A phenylalanine sits at the very end of our target, a single-stranded DNA-binding protein from an uncultured Fusobacterium. Its ring closes a Phe-Pro-Phe tail, which joins a helix and a beta strand to form the site we are looking at. The binder is a nanobody. Every structure here is a model, and every gain or loss in binding is predicted rather than measured.

Here is the target: MNKTIFTGRLVKDVEFKDGEKKYARFTIAVNEKVGDKTNVYYANHIAFGPLAELVSKYLKKGSKVLVEGKFTQNQDKDKRDQISFVAEKVEFLDPKDKTQENGEFPF

And here is the starting nanobody: QVQLVESGGGLVQAGGSLRLSCAASGITFSKSDMGWYRQAPGKERELVAGIDSYGLMTYYADSVKGRFTISRDNAKNTVYLQMNSLKPEDTAVYYCAAIPLSDRDTRYWGQGTQVTVSS

Co-folded model of the target and the binder:
Amino acid sequence: MNKTIFTGRLVKDVEFKDGEKKYARFTIAVNEKVGDKTNVYYANHIAFGPLAELVSKYLKKGSKVLVEGKFTQNQDKDKRDQISFVAEKVEFLDPKDKTQENGEFPF
Amino acid sequence: QVQLVESGGGLVQAGGSLRLSCAASGITFSKSDMGWYRQAPGKERELVAGIDSYGLMTYYADSVKGRFTISRDNAKNTVYLQMNSLKPEDTAVYYCAAIPLSDRDTRYWGQGTQVTVSS
């Protein structure tokens, strides 16, 4: 089993690339309370195909999401391991947008 | 002619579960976002849960998060709402809605199915 579940807010707008394969990169800030402190961890995500289009269209800096994905590890140019997460599903968590006023979908 | 037919409603005790189904016809289901709405007596209709045409992005109202799960089966042209840990405040008529990607201002509605949760 290789499964990750994180809740957090996007730290910046989604980076979408429409090249040979469509993909999107986004990072969420994951807050964790430990006693009186709040630790913040940055989880870097990549999404492919239809999910890349969906996240680039509907998510923006500050969007609160739950992301289901998997852990991946790749080597950079210096042959050092780089940790990233492949997004598989996204739940939109923002409680306030136009949907409450007009009954519209948040996406 | 578009038809959305809800089923699976009924009377259930608090803490119980129900699974709602909505079978769609006359629409390109795989190119439609789907949602469940509910309306309690004297209240406005509210969005409960939504799912994109691919089943990859979801939304839940705060009042149902962690208890309800929306899913879809594009082979059966059906969207589901699994409702767990039901509360009396979940009592409402539940409506299936379809939003075609080709015209997002259009919304098709089912007839609704009654869910009643007794304490």

Numbering runs sequentially along each chain, with no antibody scheme. At the start, the binder's CDR2 loop pairs with the target strand, Leu56 and Thr58 making backbone hydrogen bonds to target Val90, and Thr58 also to target Phe92. Between them, binder Met57 rests against the helix and strand, while CDR1, CDR3 and parts of the framework meet the tail. Each trial makes changes to the best binder so far, which we call the baseline.

The first trial changes Ser32 to Asn, Thr58 to Ser and Asp105 to Arg, and comes out ahead in the prediction. Positions 32 and 105 have no lasting contact with the target before or after. Ser58 gives up a methyl group but keeps the backbone bonds to target Val90 and Phe92. The contacts do not explain the gain, and all three changes go into the baseline.

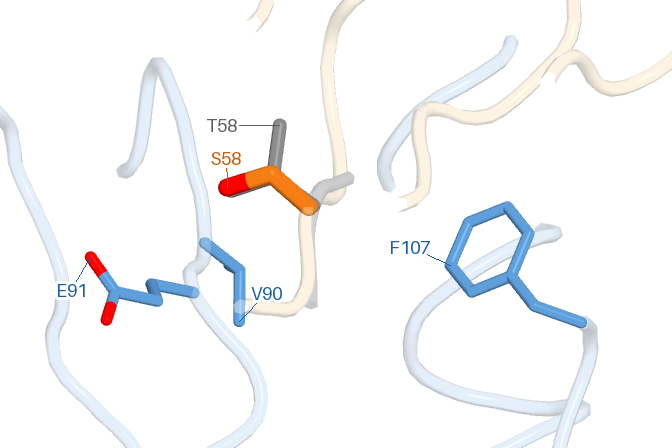
Thr58 to Ser near target Val90, Glu91 and Phe107, with the old side chain gray, the new one orange and target residues blue. The close-ups each come from a single predicted structure, whose polar contacts are dashed; the text follows the consensus of the predictions, so the two can differ.

Next we take Asp33 to Ile, Arg104 to Leu and Arg107 to Met, a set predicted to be harmful. Binder Arg104 hydrogen-bonds to the backbone of target Pro106; leucine cannot, and lies against target Glu104 instead. Position 33 shifts from target Phe107 to Phe105, and binder Ile99 also loses target Phe107. A looser hold on the tip of the tail may be the cost.

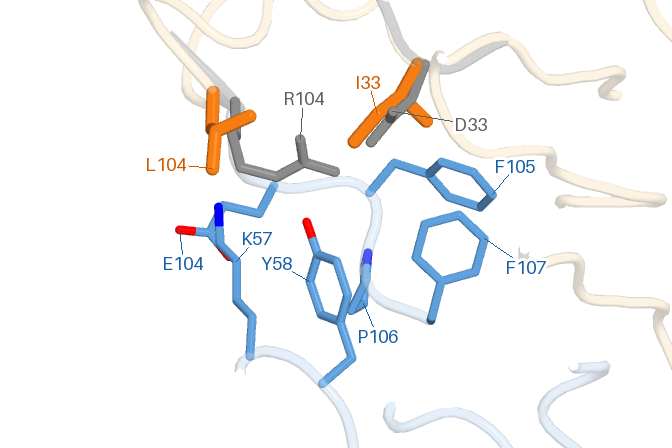
Arg104 to Leu and Asp33 to Ile, with target Glu104, Phe105, Pro106 and Phe107.

With Tyr54 to Phe, Leu56 to Val and Tyr59 to His, the design comes out far behind in the prediction. It has no reliable placement, so we can only read the old contacts. Binder Tyr54 and Leu56 cover target Pro50, and binder Tyr59 lies among target Phe92, Lys96, Phe105 and Phe107. A smaller, more polar histidine plausibly suits that aromatic cluster poorly, though any of the changes could contribute.

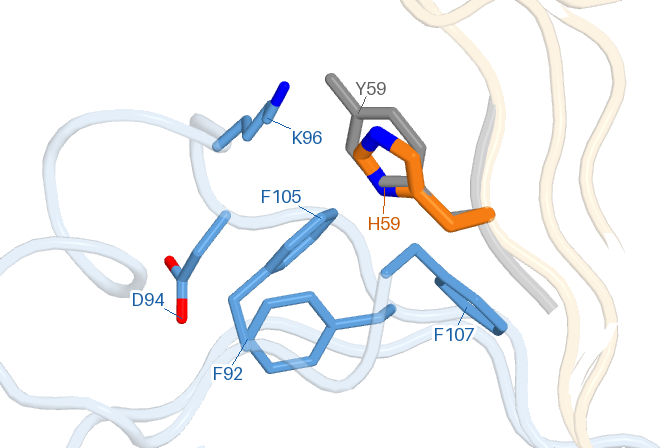
Tyr59 to His, laid onto the baseline pose, among target Phe92, Lys96, Phe105 and Phe107.

The fourth trial, Asp52 to Ser, Gly55 to Ser and Ser58 to Ile, is predicted to be harmful. Ile58 keeps the strand pairing and adds contact with target Lys89 and Glu91. But Ser52 only grazes target Leu54, where aspartate sits against it, and binder Tyr54 loses target Pro50. Position 55 stays at the margin. The losses along the helix may outweigh the gain along the strand.

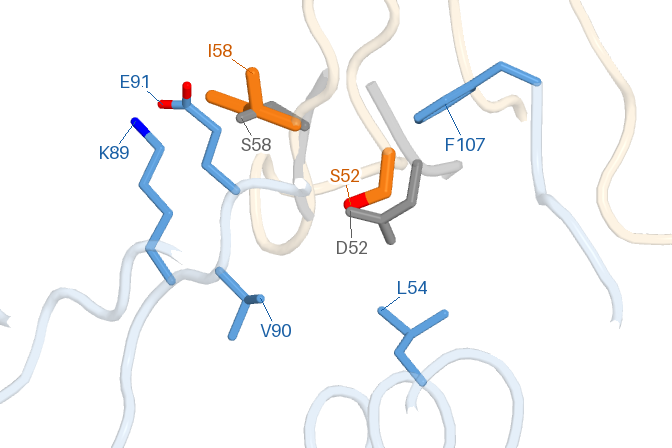
Ser58 to Ile and Asp52 to Ser, with target Leu54, Lys89, Val90 and Glu91.

Now pair Ile51 to Phe with Ser58 to His. The result falls far behind in the prediction, with no trustworthy pose. In the baseline, Ile51 only brushes target Phe107, and Ser58 binds the strand through its backbone. Position 51 usually faces a nanobody's own core, so a ring there might disturb CDR2, but we cannot separate that from the histidine.

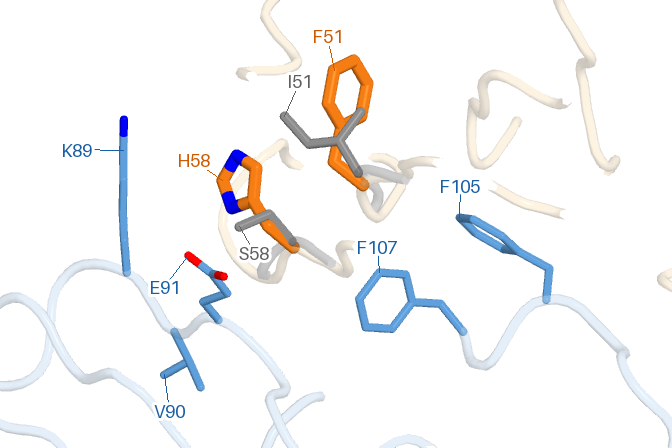
Ser58 to His and Ile51 to Phe, with target Lys89, Val90, Glu91 and Phe107.

Ile51 to Trp with Arg104 to Val is predicted to be very harmful, and the complex is again uncertain. Tryptophan puts still more bulk at a position that hardly reaches the target. Valine, meanwhile, has no side-chain donor to replace the arginine's hydrogen bond to target Pro106. Either could matter.

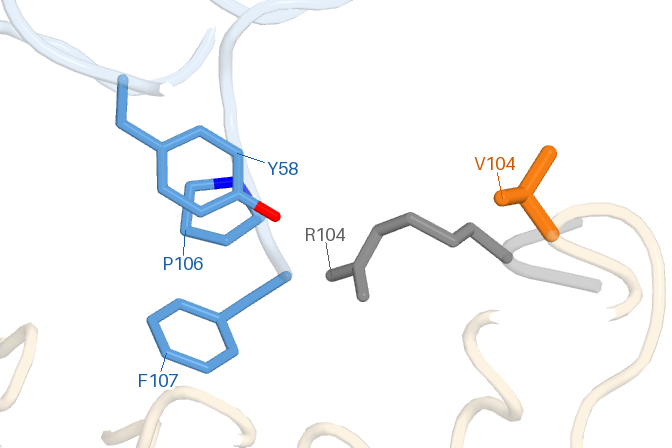
Arg104 to Val, laid onto the baseline pose, near target Tyr58, Pro106 and Phe107.

In the seventh trial, Leu56 to Glu and Ile99 to Leu put the design far behind in the prediction. No dependable pose emerges. Binder Leu56 normally covers target Pro50 and Leu51, a nonpolar patch that would probably be a poor home for a carboxylate. The subtler change at 99 reshapes a side chain that supports target Phe107.

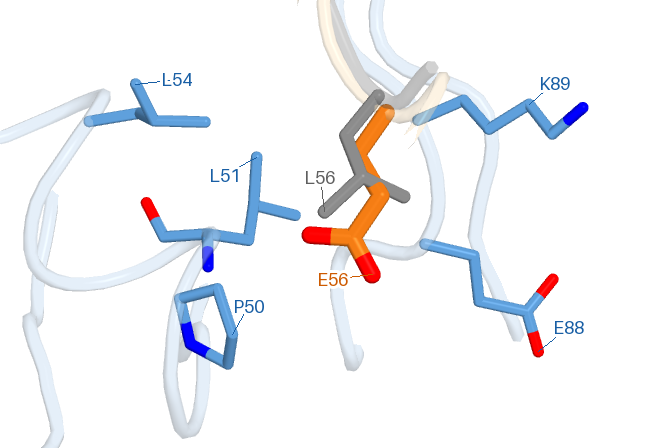
Leu56 to Glu beside target Pro50, Leu51, Leu54 and Glu88.

Then come Gly50 to Lys, Tyr54 to Gly and Arg107 to Tyr, predicted to be strongly harmful together. Lys50 reaches target Phe107 and hydrogen-bonds to its backbone. However, binder Leu47 loses target Lys96, Phe105 and Phe107, and neither Gly54 nor Tyr107 holds a steady contact. Perhaps the lysine takes up room the tail needs to settle against the framework.

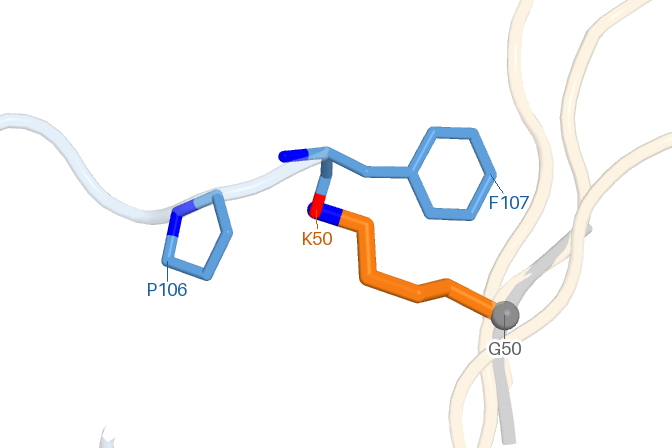
Gly50 to Lys beside target Pro106 and Phe107.

Changing Met57 to Phe, Ser58 to Ile and Arg107 to Leu leaves us far behind in the prediction. Phe57 keeps methionine's partners and adds target Leu54, Val55, Phe92 and Phe107, while Ile58 picks up target Lys89. Yet the tail rearranges: target Phe107 leaves binder Asp33 and Leu47, and Leu107 is out of contact. The larger ring may be gaining its contacts at the expense of its neighbours.

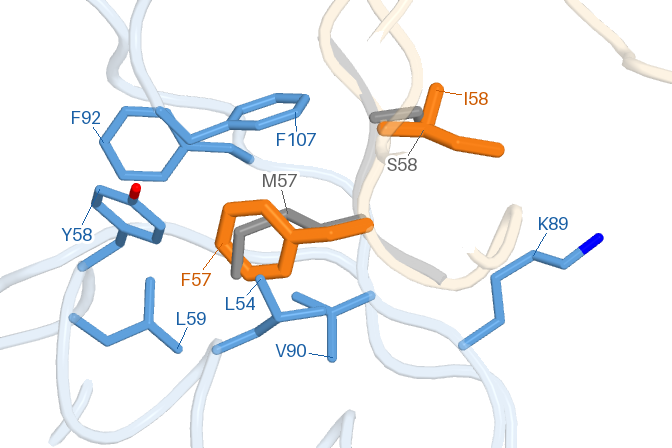
Met57 to Phe and Ser58 to Ile, with target Leu54, Tyr58, Lys89, Phe92 and Phe107.

The tenth trial combines Tyr54 to Gly with Ser58 to Ile, and is predicted to be helpful. Gly54 gives up target Pro50, and Ile58 keeps the backbone bonds to target Val90 and Phe92, so the contacts offer no clear reason. Beta-branched isoleucine favors strand geometry and may steady the pairing. Notice that each change has already appeared in a losing set. Both now join the baseline.

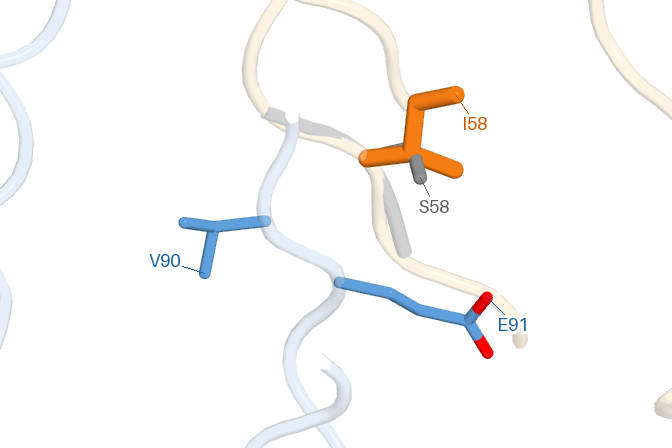
Ser58 to Ile alongside target Val90 and Glu91.

From there, Gly50 to Arg, Tyr59 to Phe and Arg104 to His come out far behind in the prediction, without a credible pose. In this baseline, Tyr59 hydrogen-bonds to the backbone of target Lys96, and phenylalanine lacks the hydroxyl for that. Arg104 now bonds to target Tyr58, which the shorter histidine may not reach. Arginine at 50 could also crowd the tail.

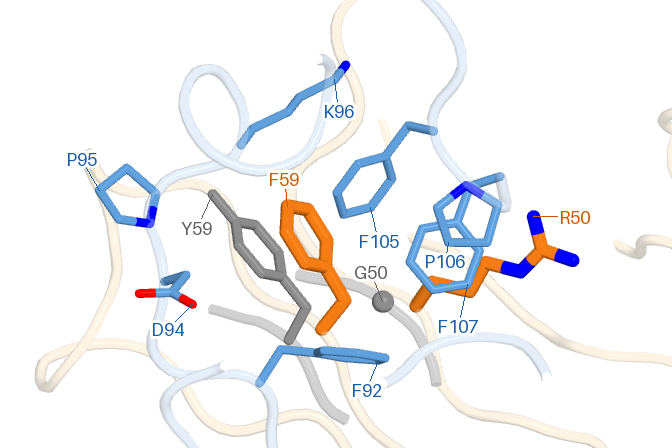
Tyr59 to Phe and Gly50 to Arg, with target Phe92, Lys96, Phe105 and Phe107.

We turn to Lys31 to Asp, Asp52 to Ser and Gly55 to Ser, which are predicted to be very harmful. Position 31 stays off the target, and position 55 only skims target Lys89. The visible loss is once more between position 52 and target Leu54, which seems small for so large a drop. Both trials with these paired serines lose, though neither tells us which serine matters.

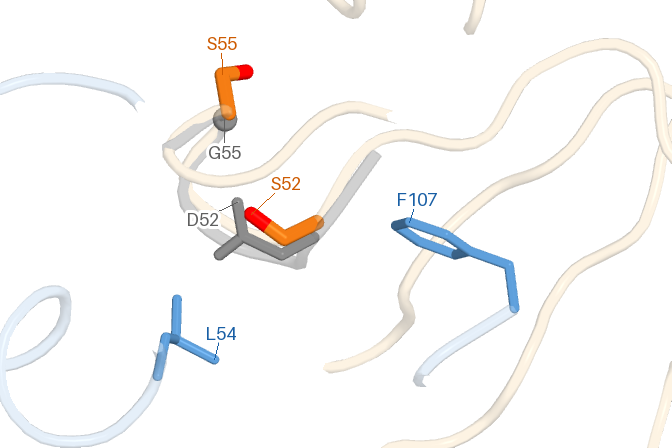
Asp52 to Ser and Gly55 to Ser, with target Leu54 and Phe107.

The thirteenth trial makes Asp33 to Leu, Ile51 to Val and Asp52 to Lys, and lands far behind in the prediction. We have no reliable view of the new contacts. The old aspartates lie against target Phe107 and Leu54 respectively, and replacing them alters both shape and charge. Short polar side chains may simply fit these spots better.

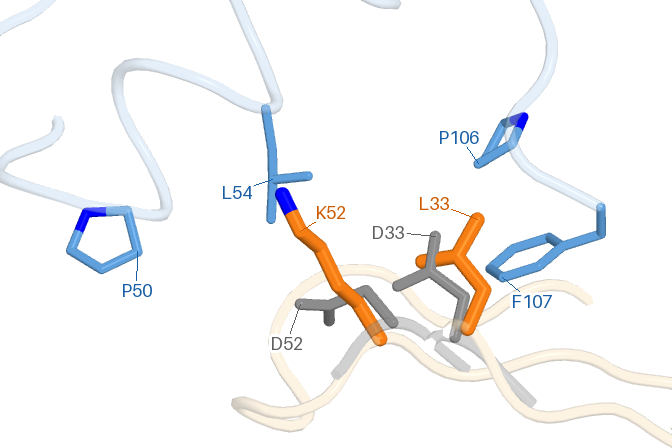
Asp33 to Leu and Asp52 to Lys, laid onto the baseline pose, with target Pro50, Leu54, Pro106 and Phe107.

Take Gly50 to Leu and Leu56 to Trp: this pair is predicted to be strongly harmful. Locally both gain, Leu50 meeting target Phe105 and Phe107, and Trp56 adding target Leu54. But binder Asp33 and Leu47 lose target Phe107, which now meets binder Asp52 and Met57, and binder Tyr59 loses target Phe92. The extra bulk appears to push the tail out of its seat.

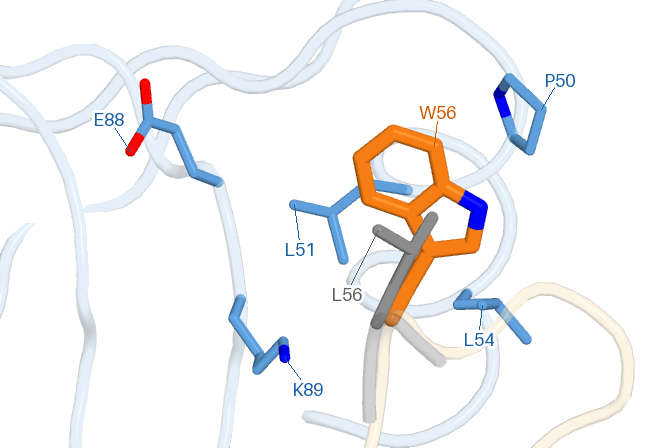
Leu56 to Trp beside target Pro50, Leu51 and Leu54.

With Asp33 to Leu, Tyr59 to Glu and Arg104 to Met, the binder ends up far behind in the prediction and cannot be placed with confidence. Glutamate is the natural suspect, since it would put a charge where tyrosine's ring meets target Phe92, Phe105 and Phe107. That remains an inference, as the side chains at 33 and 104 are at the interface too.

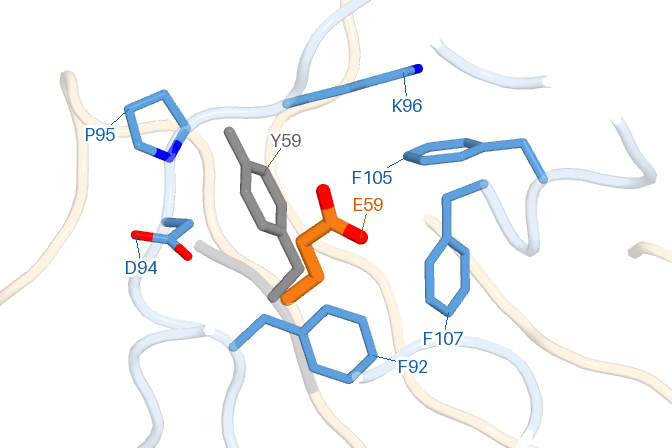
Tyr59 to Glu among target Phe92, Asp94, Lys96, Phe105 and Phe107.

Leu56 to Met, Met57 to Leu and Tyr59 to Trp come out behind in the prediction. Much is preserved: Met56 keeps leucine's partners, and Trp59 stays in the aromatic cluster, though its hydrogen bond moves from the backbone of target Lys96 to that of Asp94. Leu57 no longer reaches target Val55. Keeping the chemical class seems to preserve the pose, while exact shape may still count.

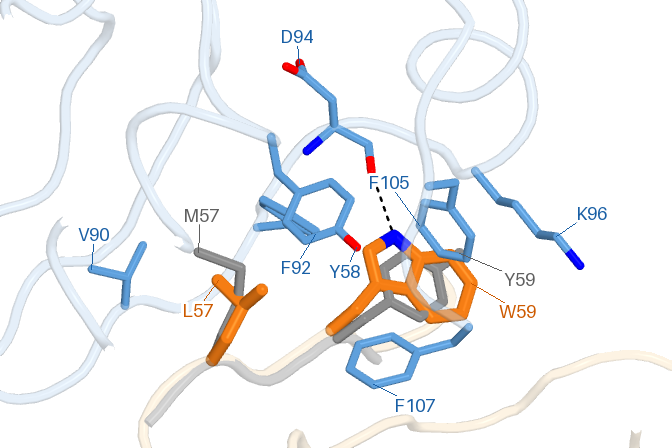
Tyr59 to Trp and Met57 to Leu, with target Tyr58, Val90, Phe92, Asp94 and Lys96.

The seventeenth trial, Gly50 to Ala, Asp52 to Val and Arg104 to Phe, is predicted to be very harmful and yields no settled pose. Phenylalanine cannot keep arginine's hydrogen bond to target Tyr58, and valine replaces a polar side chain beside target Leu54. Even a methyl at 50 might crowd target Phe107, although this trial does not isolate it.

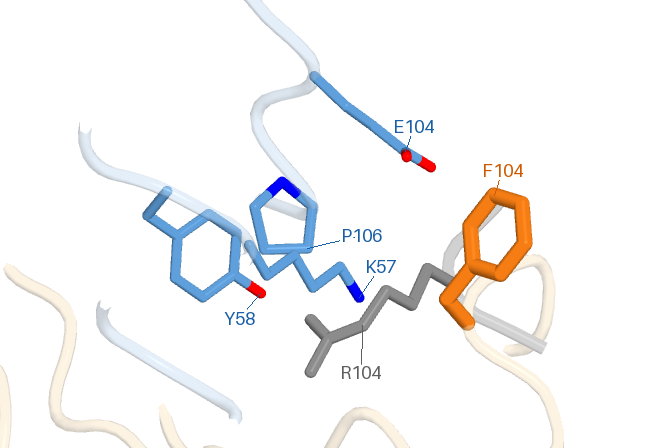
Arg104 to Phe near target Lys57, Tyr58, Glu104 and Pro106.

Now we change Asp33 to Asn, Gly54 back to Tyr and Arg104 to Met, and the design comes out ahead in the prediction. Asn33 stays against target Phe107 and adds a hydrogen bond to the backbone of target Pro106; its amide offers a donor that aspartate lacks. Tyr54 regains target Pro50. Met104 gives up the bond to target Tyr58, but rests on target Pro106 and removes a positive charge close to target Lys57. Any of these could help, and all three are kept.

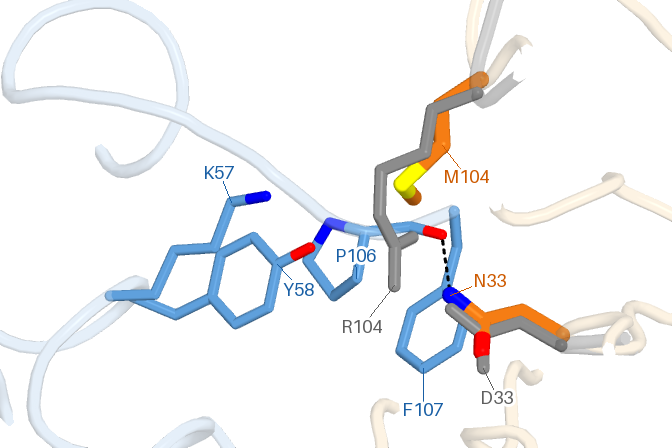
Arg104 to Met and Asp33 to Asn, with target Lys57, Tyr58, Pro106 and Phe107.

That gives us the best design of the run, far ahead of the start in the prediction: QVQLVESGGGLVQAGGSLRLSCAASGITFSKNNMGWYRQAPGKERELVAGIDSYGLMIYYADSVKGRFTISRDNAKNTVYLQMNSLKPEDTAVYYCAAIPLSDMRTRYWGQGTQVTVSS

Its net changes are Ser32 to Asn, Asp33 to Asn, Thr58 to Ile, Arg104 to Met and Asp105 to Arg, and its interface is modelled with confidence.

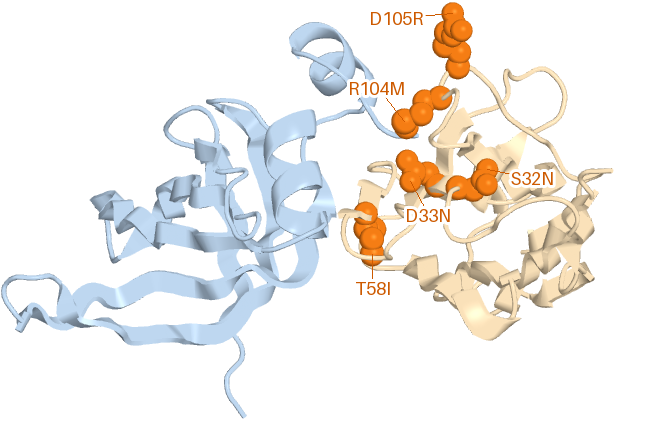
The whole final complex, with the target pale blue, the binder pale orange and side chains that differ from the start as orange spheres.

So what does this target want? Since changes always come in groups here, the lessons are inferences. The predictions favor a CDR2 whose positions 56 and 58 pair through the backbone with target Val90 and Phe92, with isoleucine a good fit at 58. Around that pairing, they favor binder Leu56 on the nonpolar start of the helix, a flexible Met57 between helix and strand, Asp52 against target Leu54, and Tyr59 among the target's phenylalanines. Binder position 54 is more forgiving, as both glycine and tyrosine appear in improvements.

For the tail, the predictions favor a nonpolar seat from binder Leu47 and Ile99, a small hydrogen-bond donor at 33 together with methionine at 104, and Arg107 reaching the backbone of the terminal phenylalanine. They argue against giving binder Gly50 a side chain, replacing Ile51 or Asp52, putting charge at 56 or 59, or adding rings at 56 or 57. Above all, they disfavor extra contacts that come at the price of unseating target Phe107.